The target is a CENP-V/GFA domain-containing protein from Pseudomonadota, and the sequence used here may represent just one of its domains. The site considered is a surface formed by several strands, the neighbouring loops and a little helix. The binder is a helical miniprotein of 76 residues.

Target sequence: MLGQCLCGAVQFELLTRPKLYQCHCSLCRKQGGSVSNTATIVAAERFRWIQGLESIGSWVKATGFRSDFCRTCGCPVPNPLRDTPYVWVPSGLLDGDEPLGVCRA

Starting binder sequence: HMIVKIVEAILYILYKRDKSLRKPYLLFQEYKKNPNNKEKQKDILTQIIDQLNGSDSVSKKEFKLLVTLFSELEKQ

A model of the two together, with the target as the first chain:
Amino acid sequence: MLGQCLCGAVQFELLTRPKLYQCHCSLCRKQGGSVSNTATIVAAERFRWIQGLESIGSWVKATGFRSDFCRTCGCPVPNPLRDTPYVWVPSGLLDGDEPLGVCRA
Amino acid sequence: HMIVKIVEAILYILYKRDKSLRKPYLLFQEYKKNPNNKEKQKDILTQIIDQLNGSDSVSKKEFKLLVTLFSELEKQ
């Protein structure tokens, strides 16, 4: 499954079909500019950059919370999930004609 | 089971320090209620990770410890 930022400069691939999770915490709401932040978390081995790493800006808190974005269009892009072998992926960048499932607890 | 008890204790301590972390603790109670549904358990653990990542009160070491313990739970 392919994904890209709004301008297309940053492109990536998920090697699996993701499940989506919603987070309503204040950091997640502000990162996405919405009342929630719907994303997925995938193992780094199931994630592949295609292009545009040079276009990525980063802002990192002392806790390790990280917000990466395309410097050209401002779009939030995937980032490493703190100091773990996982990648956080904003769902709005994913290409797909079929609805993805949102997990509810 | 030892790992389940350790994770529950850690999540309880985090919730006691920061009431905004109530949801991760409650999600782990749902994890325990579904011992025969590995897919639901994996979804629950992923949701907990997402919510812990969104908190300022979870340190880098605490976050890494919990992710490591969750990986051990998924092996069982």
């Amino acid at each position: 499954m392919l994904g890209q930022c709004l301008c297309g400069a940053v492109q990536f691939e998920l090697l699996t079909r993701p499940k989506l999770y919603q987070c309503h915490c204040s950091l997640c709401r502000k990162q996405g500019g919405s009342v929630s932040n719907t994303a997925t978390i995938v193992a780094a081995e199931r994630f592949r950059w295609i292009q545009g790493l040079e276009s990525i800006g980063s802002w990192v808190k002392a806790t390790g919370f990280r917000s990466d974005f395309c410097r050209t269009c401002g779009c939030p892009v995937p980032n490493p999930l703190r100091d773990t072998p996982y990648v956080w992926v904003p769902s709005g960048l994913l290409d797909g004609d079929e609805p993805l499932g949102v997990c509810r607890a | 089971h030892m790992i389940v008890k350790i994770v529950e204790a850690i999540l309880y301590i985090l919730y006691k320090r920061d009431k905004s972390l109530r949801k991760p603790y409650l999600l782990f109670q749902e994890y325990k209620k579904n011992p025969n549904n590995k897919e639901k358990q994996k979804d629950i653990l992923t949701q907990i990770i997402d919510q812990l990542n969104g908190s300022d009160s979870v340190s880098k070491k605490e976050f890494k410890l919990l992710v490591t313990l969750f990986s051990e739970l998924e092996k069982q």

All structures and binding effects described here are computational predictions, with no experimental measurement behind them. Each candidate carries replacements in the binder and is compared with the parent, the best design up to that point. The first parent is the starting binder, which cannot be placed on the target with confidence.

The first candidate combines Asp43Glu in the third helix, Asp56Ala in the loop after it and Lys64Pro in the fourth helix. None of the old residues has a reliable target partner. What the set does to predicted binding is weaken it. The placement remains uncertain, so no contact explains the result. Proline tends to disrupt a helix, but its part cannot be separated from that of the other replacements.

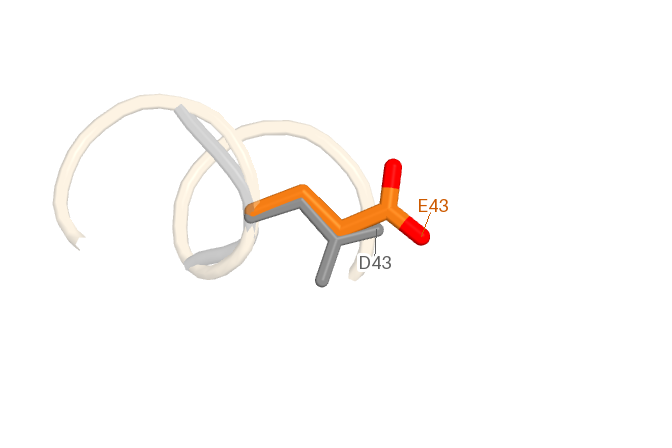
Asp43Glu, with the old binder laid onto the new pose and no target residue near enough to draw; close-ups show the old side chain in gray, the new one in orange and any target residues in blue. Dashes in these pictures mark polar contacts in a single prediction; a bond that most other predictions lack is treated as absent in the text.

Thr46Ser removes a methyl group from a third-helix residue with no established contacts. Its computed effect on binding is detrimental. This candidate also lacks a dependable position on the target, leaving the cause unclear.

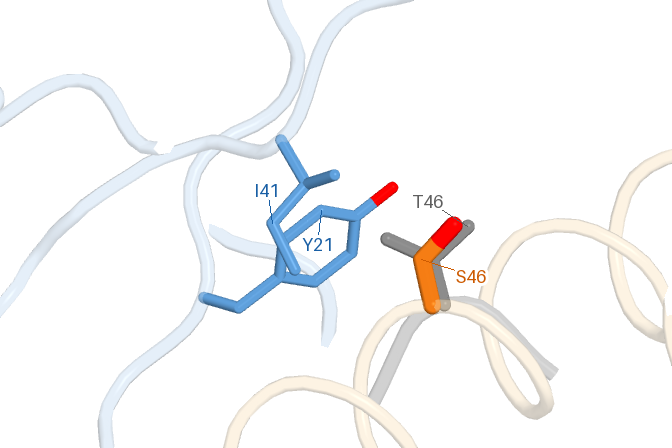
Thr46Ser, shown with target Tyr21 and Ile41.

Gly54Pro puts a rigid ring in the loop after the third helix, where the glycine has no known partner. The prediction is that binding goes down. The model still cannot settle how the proteins meet, and the starting binder is retained.

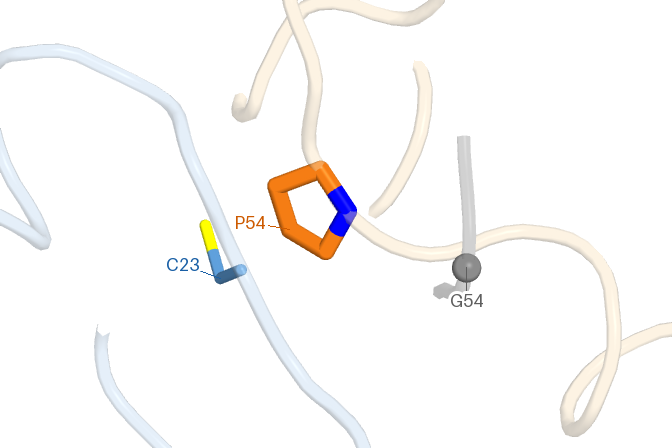
Gly54Pro beside target Cys23, with the old binder laid onto the new pose.

Leu27His makes a position in the binder's second helix more polar, again with no trustworthy contacts to start from. If it is introduced, the predicted verdict for binding is essentially no change. The arrangement stays unresolved, and the histidine is not kept.

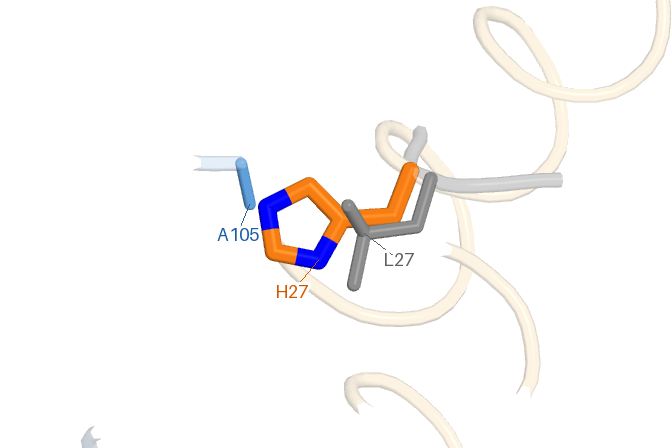
The binder's Leu27His, shown with target Ala105.

Asp43Val and Gln51Arg in the third helix come together with Lys60Arg in the fourth, all at positions whose partners are so far undefined. Predicted affinity after these replacements stands above that of the parent, and this candidate takes its place.

A definite interface now appears. Val43 rests against target Cys103, while Arg51 finds no lasting partner. Arg60 forms a salt bridge with target Asp83, lies against Thr63 and donates a hydrogen bond to the backbone of Ala62. These contacts could help fix the binder's orientation, although this comparison cannot divide the credit among the replacements.

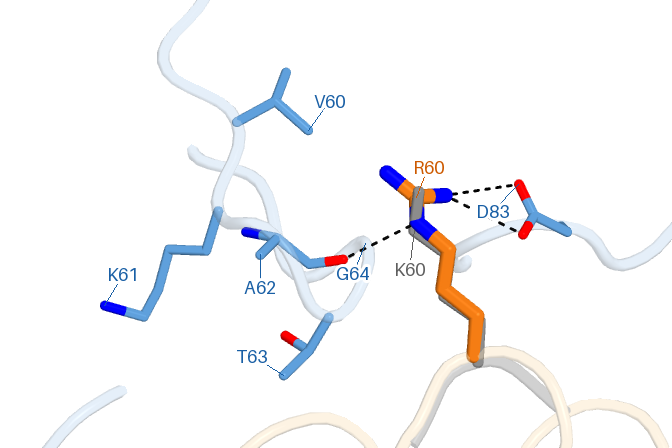
Lys60Arg, shown with target Lys61, Ala62, Thr63, Gly64 and Asp83.

Asp50Met replaces a third-helix carboxylate that lies against target Ile41. The replacement is predicted to strengthen binding greatly, and it is carried forward. Met50 keeps the contact with Ile41 and extends to target Tyr21 and Trp88. Binder Val43 also reaches Tyr21, while binder Thr46 parts from Ile41. The likely reason for the gain is that this patch is largely nonpolar: aspartate would shed water there with little compensation, whereas methionine can mould itself to the aromatic and aliphatic surfaces.

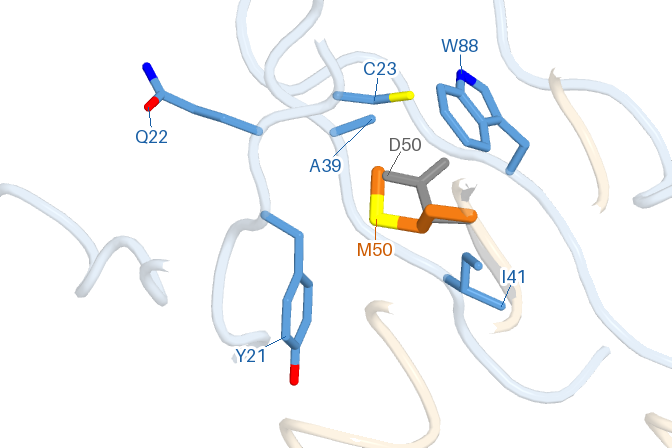
Asp50Met among target Tyr21, Gln22, Cys23, Ala39, Ile41 and Trp88.

Met50Ile substitutes a shorter, branched side chain for the methionine that meets target Tyr21, Ile41 and Trp88. The modelled effect on binding is about neutral. Ile50 keeps those partners and adds target Cys23, though binder Val43 loses Tyr21. The patch seems to care more about hydrophobic character than about exact shape. Methionine stays in the parent.

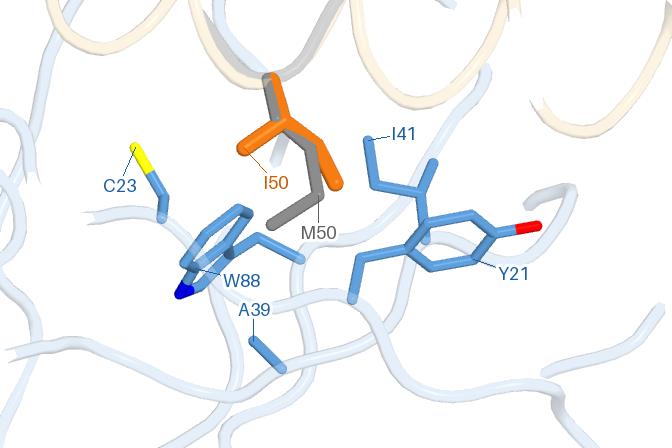
Met50Ile, shown with target Tyr21, Cys23, Ala39, Ile41 and Trp88.

Glu39Asp, Arg60Val and Phe63Arg are made together. In the parent, third-helix Glu39 pairs with target Lys19, Arg60 engages target Ala62, Thr63 and Asp83, and fourth-helix Phe63 lies across target Leu81, Arg82 and Thr84. The computed call is that binding is sharply down.

The shorter Asp39 holds no partner, and Val60 merely rests against Asp83. Arg63 loses Leu81 and brings a positive charge close to that of Arg82, which also loses its hydrogen bonds to the backbone of binder Leu52 and Val58. Small gains elsewhere, including a hydrogen bond from binder Asp56 to target Thr63, do not compensate. Lost salt bridges and charge repulsion are both plausible causes, and no single replacement can be blamed.

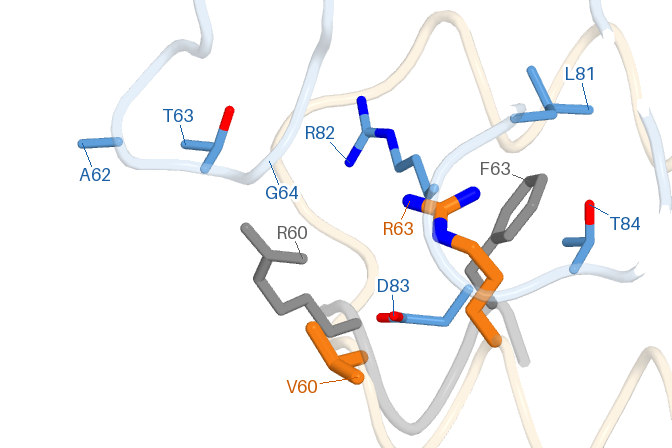
Arg60Val and Phe63Arg, shown with target Ala62, Thr63, Leu81, Arg82, Asp83 and Thr84.

Leu52Phe enlarges a residue near the end of the third helix whose link to the target is a backbone hydrogen bond with Arg82. If it is introduced, the expected verdict for binding is impairment. Phe52 makes the same bond and finds no new partner, so the contacts do not account for the decline.

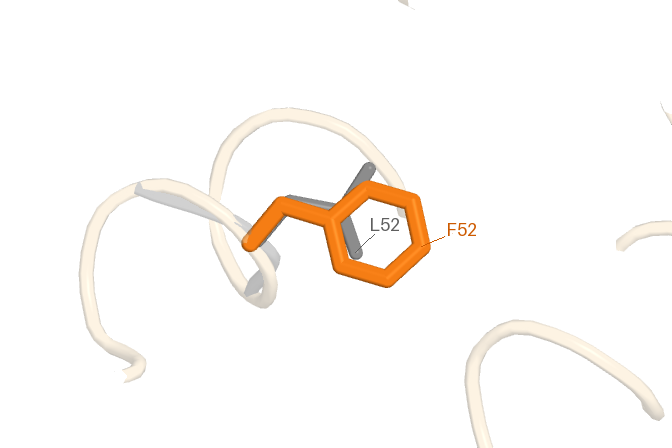
Leu52Phe, with no target residue close enough to be drawn.

Gln47Ser shortens a third-helix side chain that leans on target Tyr21 and Ala105. Predicted affinity afterwards is about level with that of the parent. Ser47 only grazes those residues, which suggests that the glutamine's packing contributes little in this setting. With nothing gained, Gln47 remains.

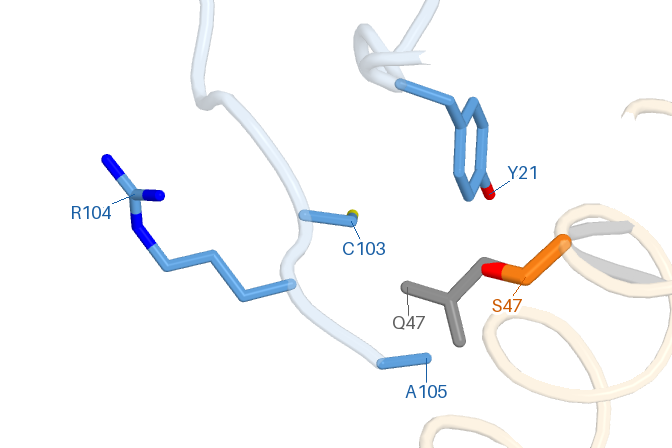
Gln47Ser, shown with target Tyr21, Cys103, Arg104 and Ala105.

Asn53Met replaces an amide at the end of the third helix. The asparagine touches target Leu81 and hydrogen-bonds to target Arg82 through both its side chain and its backbone. What the replacement does to modelled binding is weaken it severely.

Met53 packs against Leu81 and target Trp88, but its bonds to Arg82 are gone, as are those from the backbone of binder Leu52, Ser55 and Val58. The asparagine probably organizes a polar network around the arginine, a role that additional hydrophobic contact cannot fill.

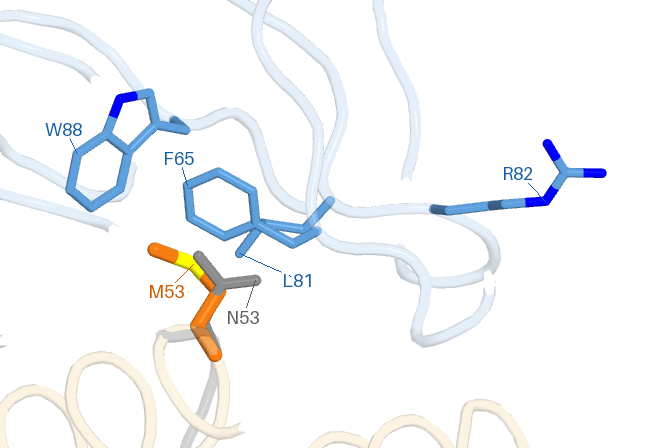
Asn53Met, shown with target Phe65, Leu81, Arg82 and Trp88.

Lys64Arg exchanges one positive side chain for another in the fourth helix, where the lysine just brushes target Asp83 and Thr84. The effect on predicted binding is close to neutral, and the parent is unchanged. Arg64 is equally peripheral and forms no salt bridge with Asp83. An opposite charge nearby apparently offers little unless the groups actually pair.

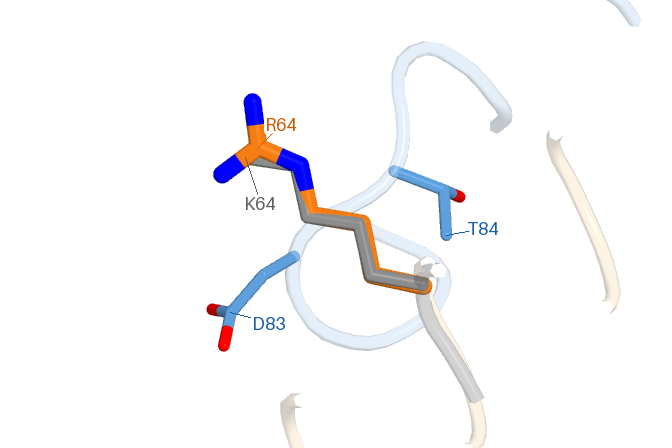
Lys64Arg beside target Asp83 and Thr84.

Asn53Trp puts a large aromatic ring in place of the asparagine that touches target Leu81 and bonds to Arg82. Here the call is that predicted binding falls steeply.

Trp53 spreads across target Gly64, Phe65, Arg66, Leu81, Arg82 and Trp88 and retains its backbone bond to Arg82. The side-chain bond disappears, however, along with the bonds from binder Leu52 to Arg82 and from binder Arg60 to target Ala62. As with methionine, new packing seems a poor trade for well-placed hydrogen bonds.

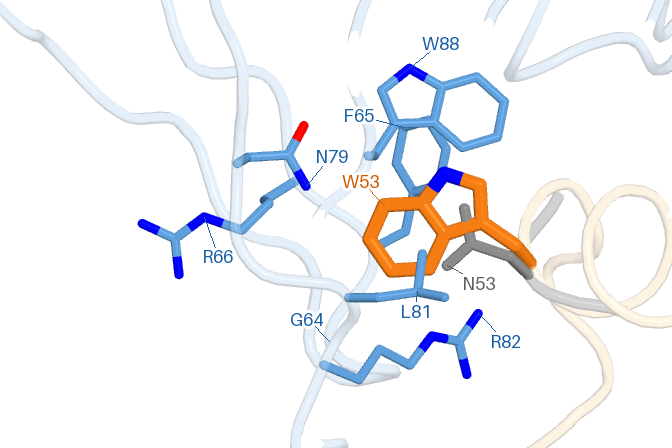
Asn53Trp, shown with target Gly64, Phe65, Arg66, Leu81, Arg82 and Trp88.

Leu52Ile moves the branch point of the residue whose backbone bonds to target Arg82. With this replacement, the computed verdict is impaired binding. The bond survives, but binder Val43 loses touch with target Tyr21. That contact also vanishes with Met50Ile at no clear cost, so it is an unconvincing explanation here.

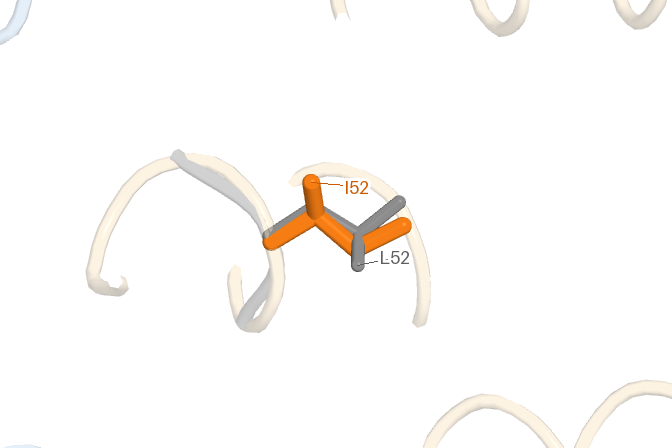
Leu52Ile, with no target residue within drawing range.

Leu52Tyr offers a hydroxyl-bearing ring at the same position, where leucine meets target Arg82 only through its backbone. Predicted affinity stands roughly level with that of the parent. The backbone bond persists, and elsewhere binder Val43 reaches target Ala105 and binder Arg51 reaches target Cys25. These additions may offset some cost of the ring, but why tyrosine is tolerated when phenylalanine is not remains uncertain. Leucine is kept.

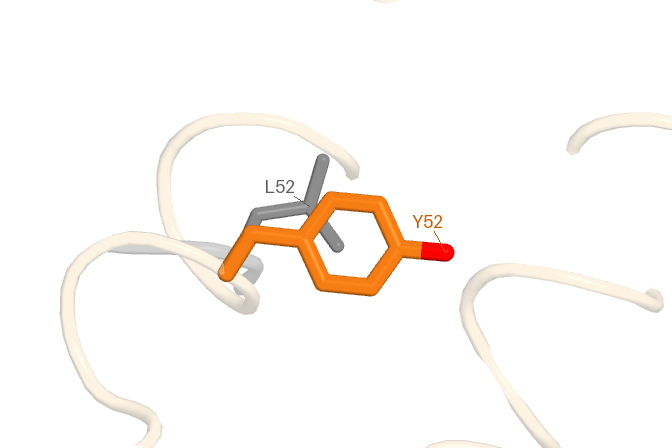
Leu52Tyr, with no target residue lying near enough to appear.

Arg60Lys restores the original residue where arginine contacts target Thr63, the Ala62 backbone and Asp83. What this reversal does to predicted binding is weaken it. Lys60 still lies against Thr63 but makes neither the hydrogen bond nor the salt bridge. Because the charge is the same, the advantage probably lies in arginine's longer reach and broad guanidinium group, which can serve both partners at once. This isolates a contribution from the earlier Lys60Arg.

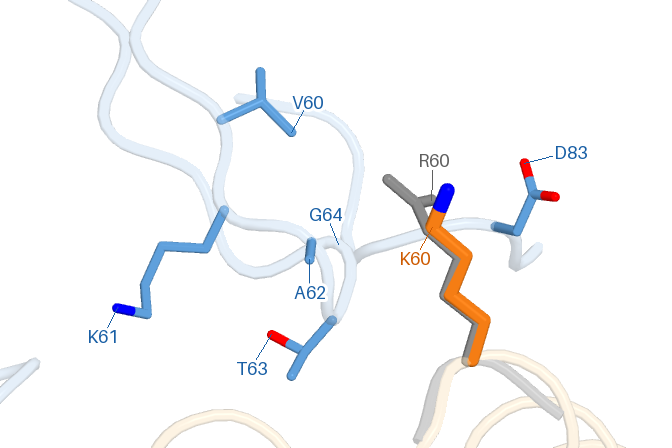
Arg60Lys, shown with target Lys61, Ala62, Thr63, Gly64 and Asp83.

Gly54Pro is now made in the current parent, where the loop glycine makes only glancing contact with target Cys25, Leu27 and Phe65. Its computed effect on binding is strongly favorable, and the candidate becomes the parent.

The proline ring settles against target Leu27 and Phe65, and its backbone accepts a hydrogen bond from target Lys61. The third helix changes partners too. Val43 gains target Arg104 and Ala105, Gln47 trades its packing for a hydrogen bond to the backbone of target Gln22, and Glu39 gives up its salt bridge with target Lys19. Proline probably both covers a nonpolar spot and stiffens the loop. Since the same replacement is unfavorable in the starting binder, its value seems to depend on an interface that already holds the loop in place.

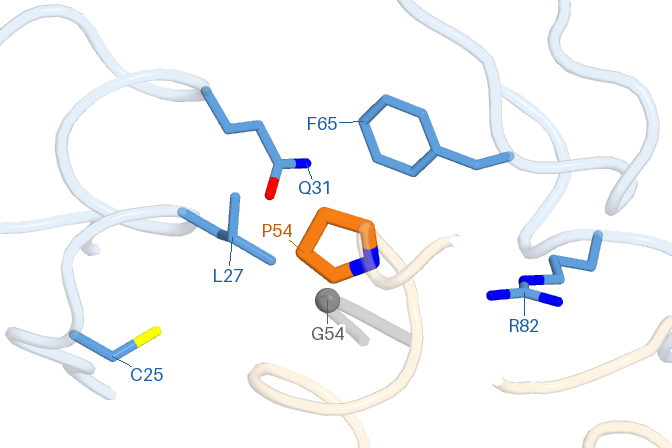
Gly54Pro among target Cys25, Leu27, Gln31, Phe65 and Arg82.

Leu52Trp, Ser59Tyr and Val67Leu each add bulk. In the parent, Leu52 bonds to target Arg82 through its backbone, loop residue Ser59 skims the same arginine, and fourth-helix Val67 sits against target Thr84 and Tyr86. The predicted call for the combination is that binding is far down. The binder can no longer be positioned reliably, so no new contacts can be assigned. Crowding is possible, but the responsible replacement is unknown.

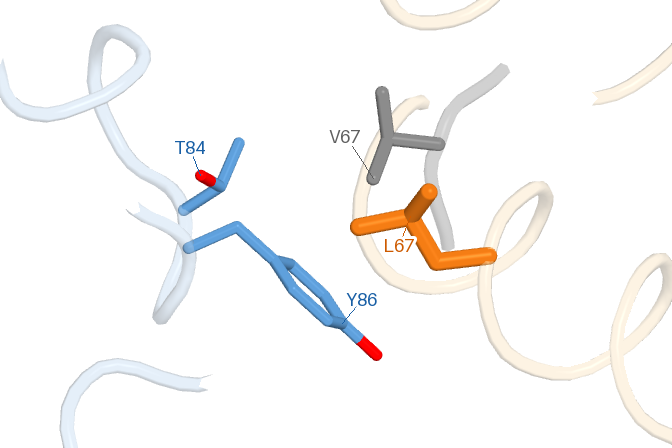
Val67Leu, shown with target Thr84 and Tyr86.

The best design overall therefore carries Asp43Val, Asp50Met, Gln51Arg, Gly54Pro and Lys60Arg. Its predicted binding is far better than that of the starting binder, and its interface is modelled with confidence.

Final binder sequence: HMIVKIVEAILYILYKRDKSLRKPYLLFQEYKKNPNNKEKQKVILTQIIMRLNPSDSVSRKEFKLLVTLFSELEKQ

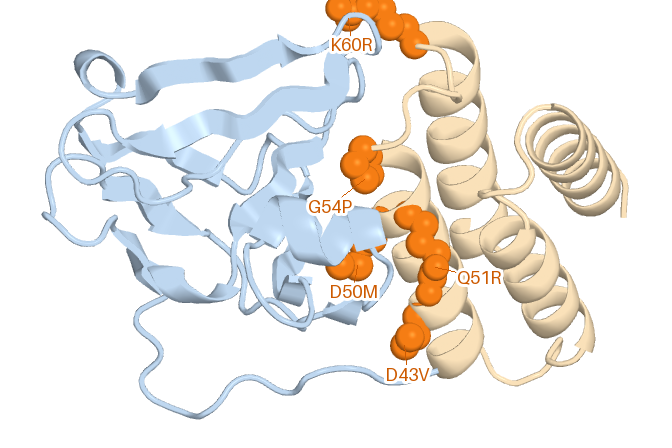
The final complex, with the target in pale blue, the binder in pale orange and the side chains that differ from the start as orange spheres.

Against this target, the predictions favor a binder that uses its third helix, the following loop and its fourth helix to combine nonpolar packing with specific polar contacts. Binder position 50 suits methionine or isoleucine, facing the patch around target Tyr21 and Trp88. Once the interface is established, position 54 suits proline, against target Leu27 and Phe65. The polar centre is target Arg82, held by the side chain of binder Asn53 and the backbone of binder residues 52, 53, 55 and 58. Position 60 favors arginine, spanning target Asp83 and the Ala62 backbone. Binder Val43, Phe63 and Val67 provide flanking packing, though their individual value is untested, and positions 47 and 64 tolerate the alternatives tried.

The predictions argue against aspartate at binder position 50, large hydrophobic side chains at 53, lysine at 60, and phenylalanine or isoleucine at 52. With less certainty, they also discourage a positive charge at 63, beside target Arg82, and simultaneous enlargement of 52, 59 and 67. Added nonpolar contact is favored where it leaves the hydrogen bonds around Arg82 intact.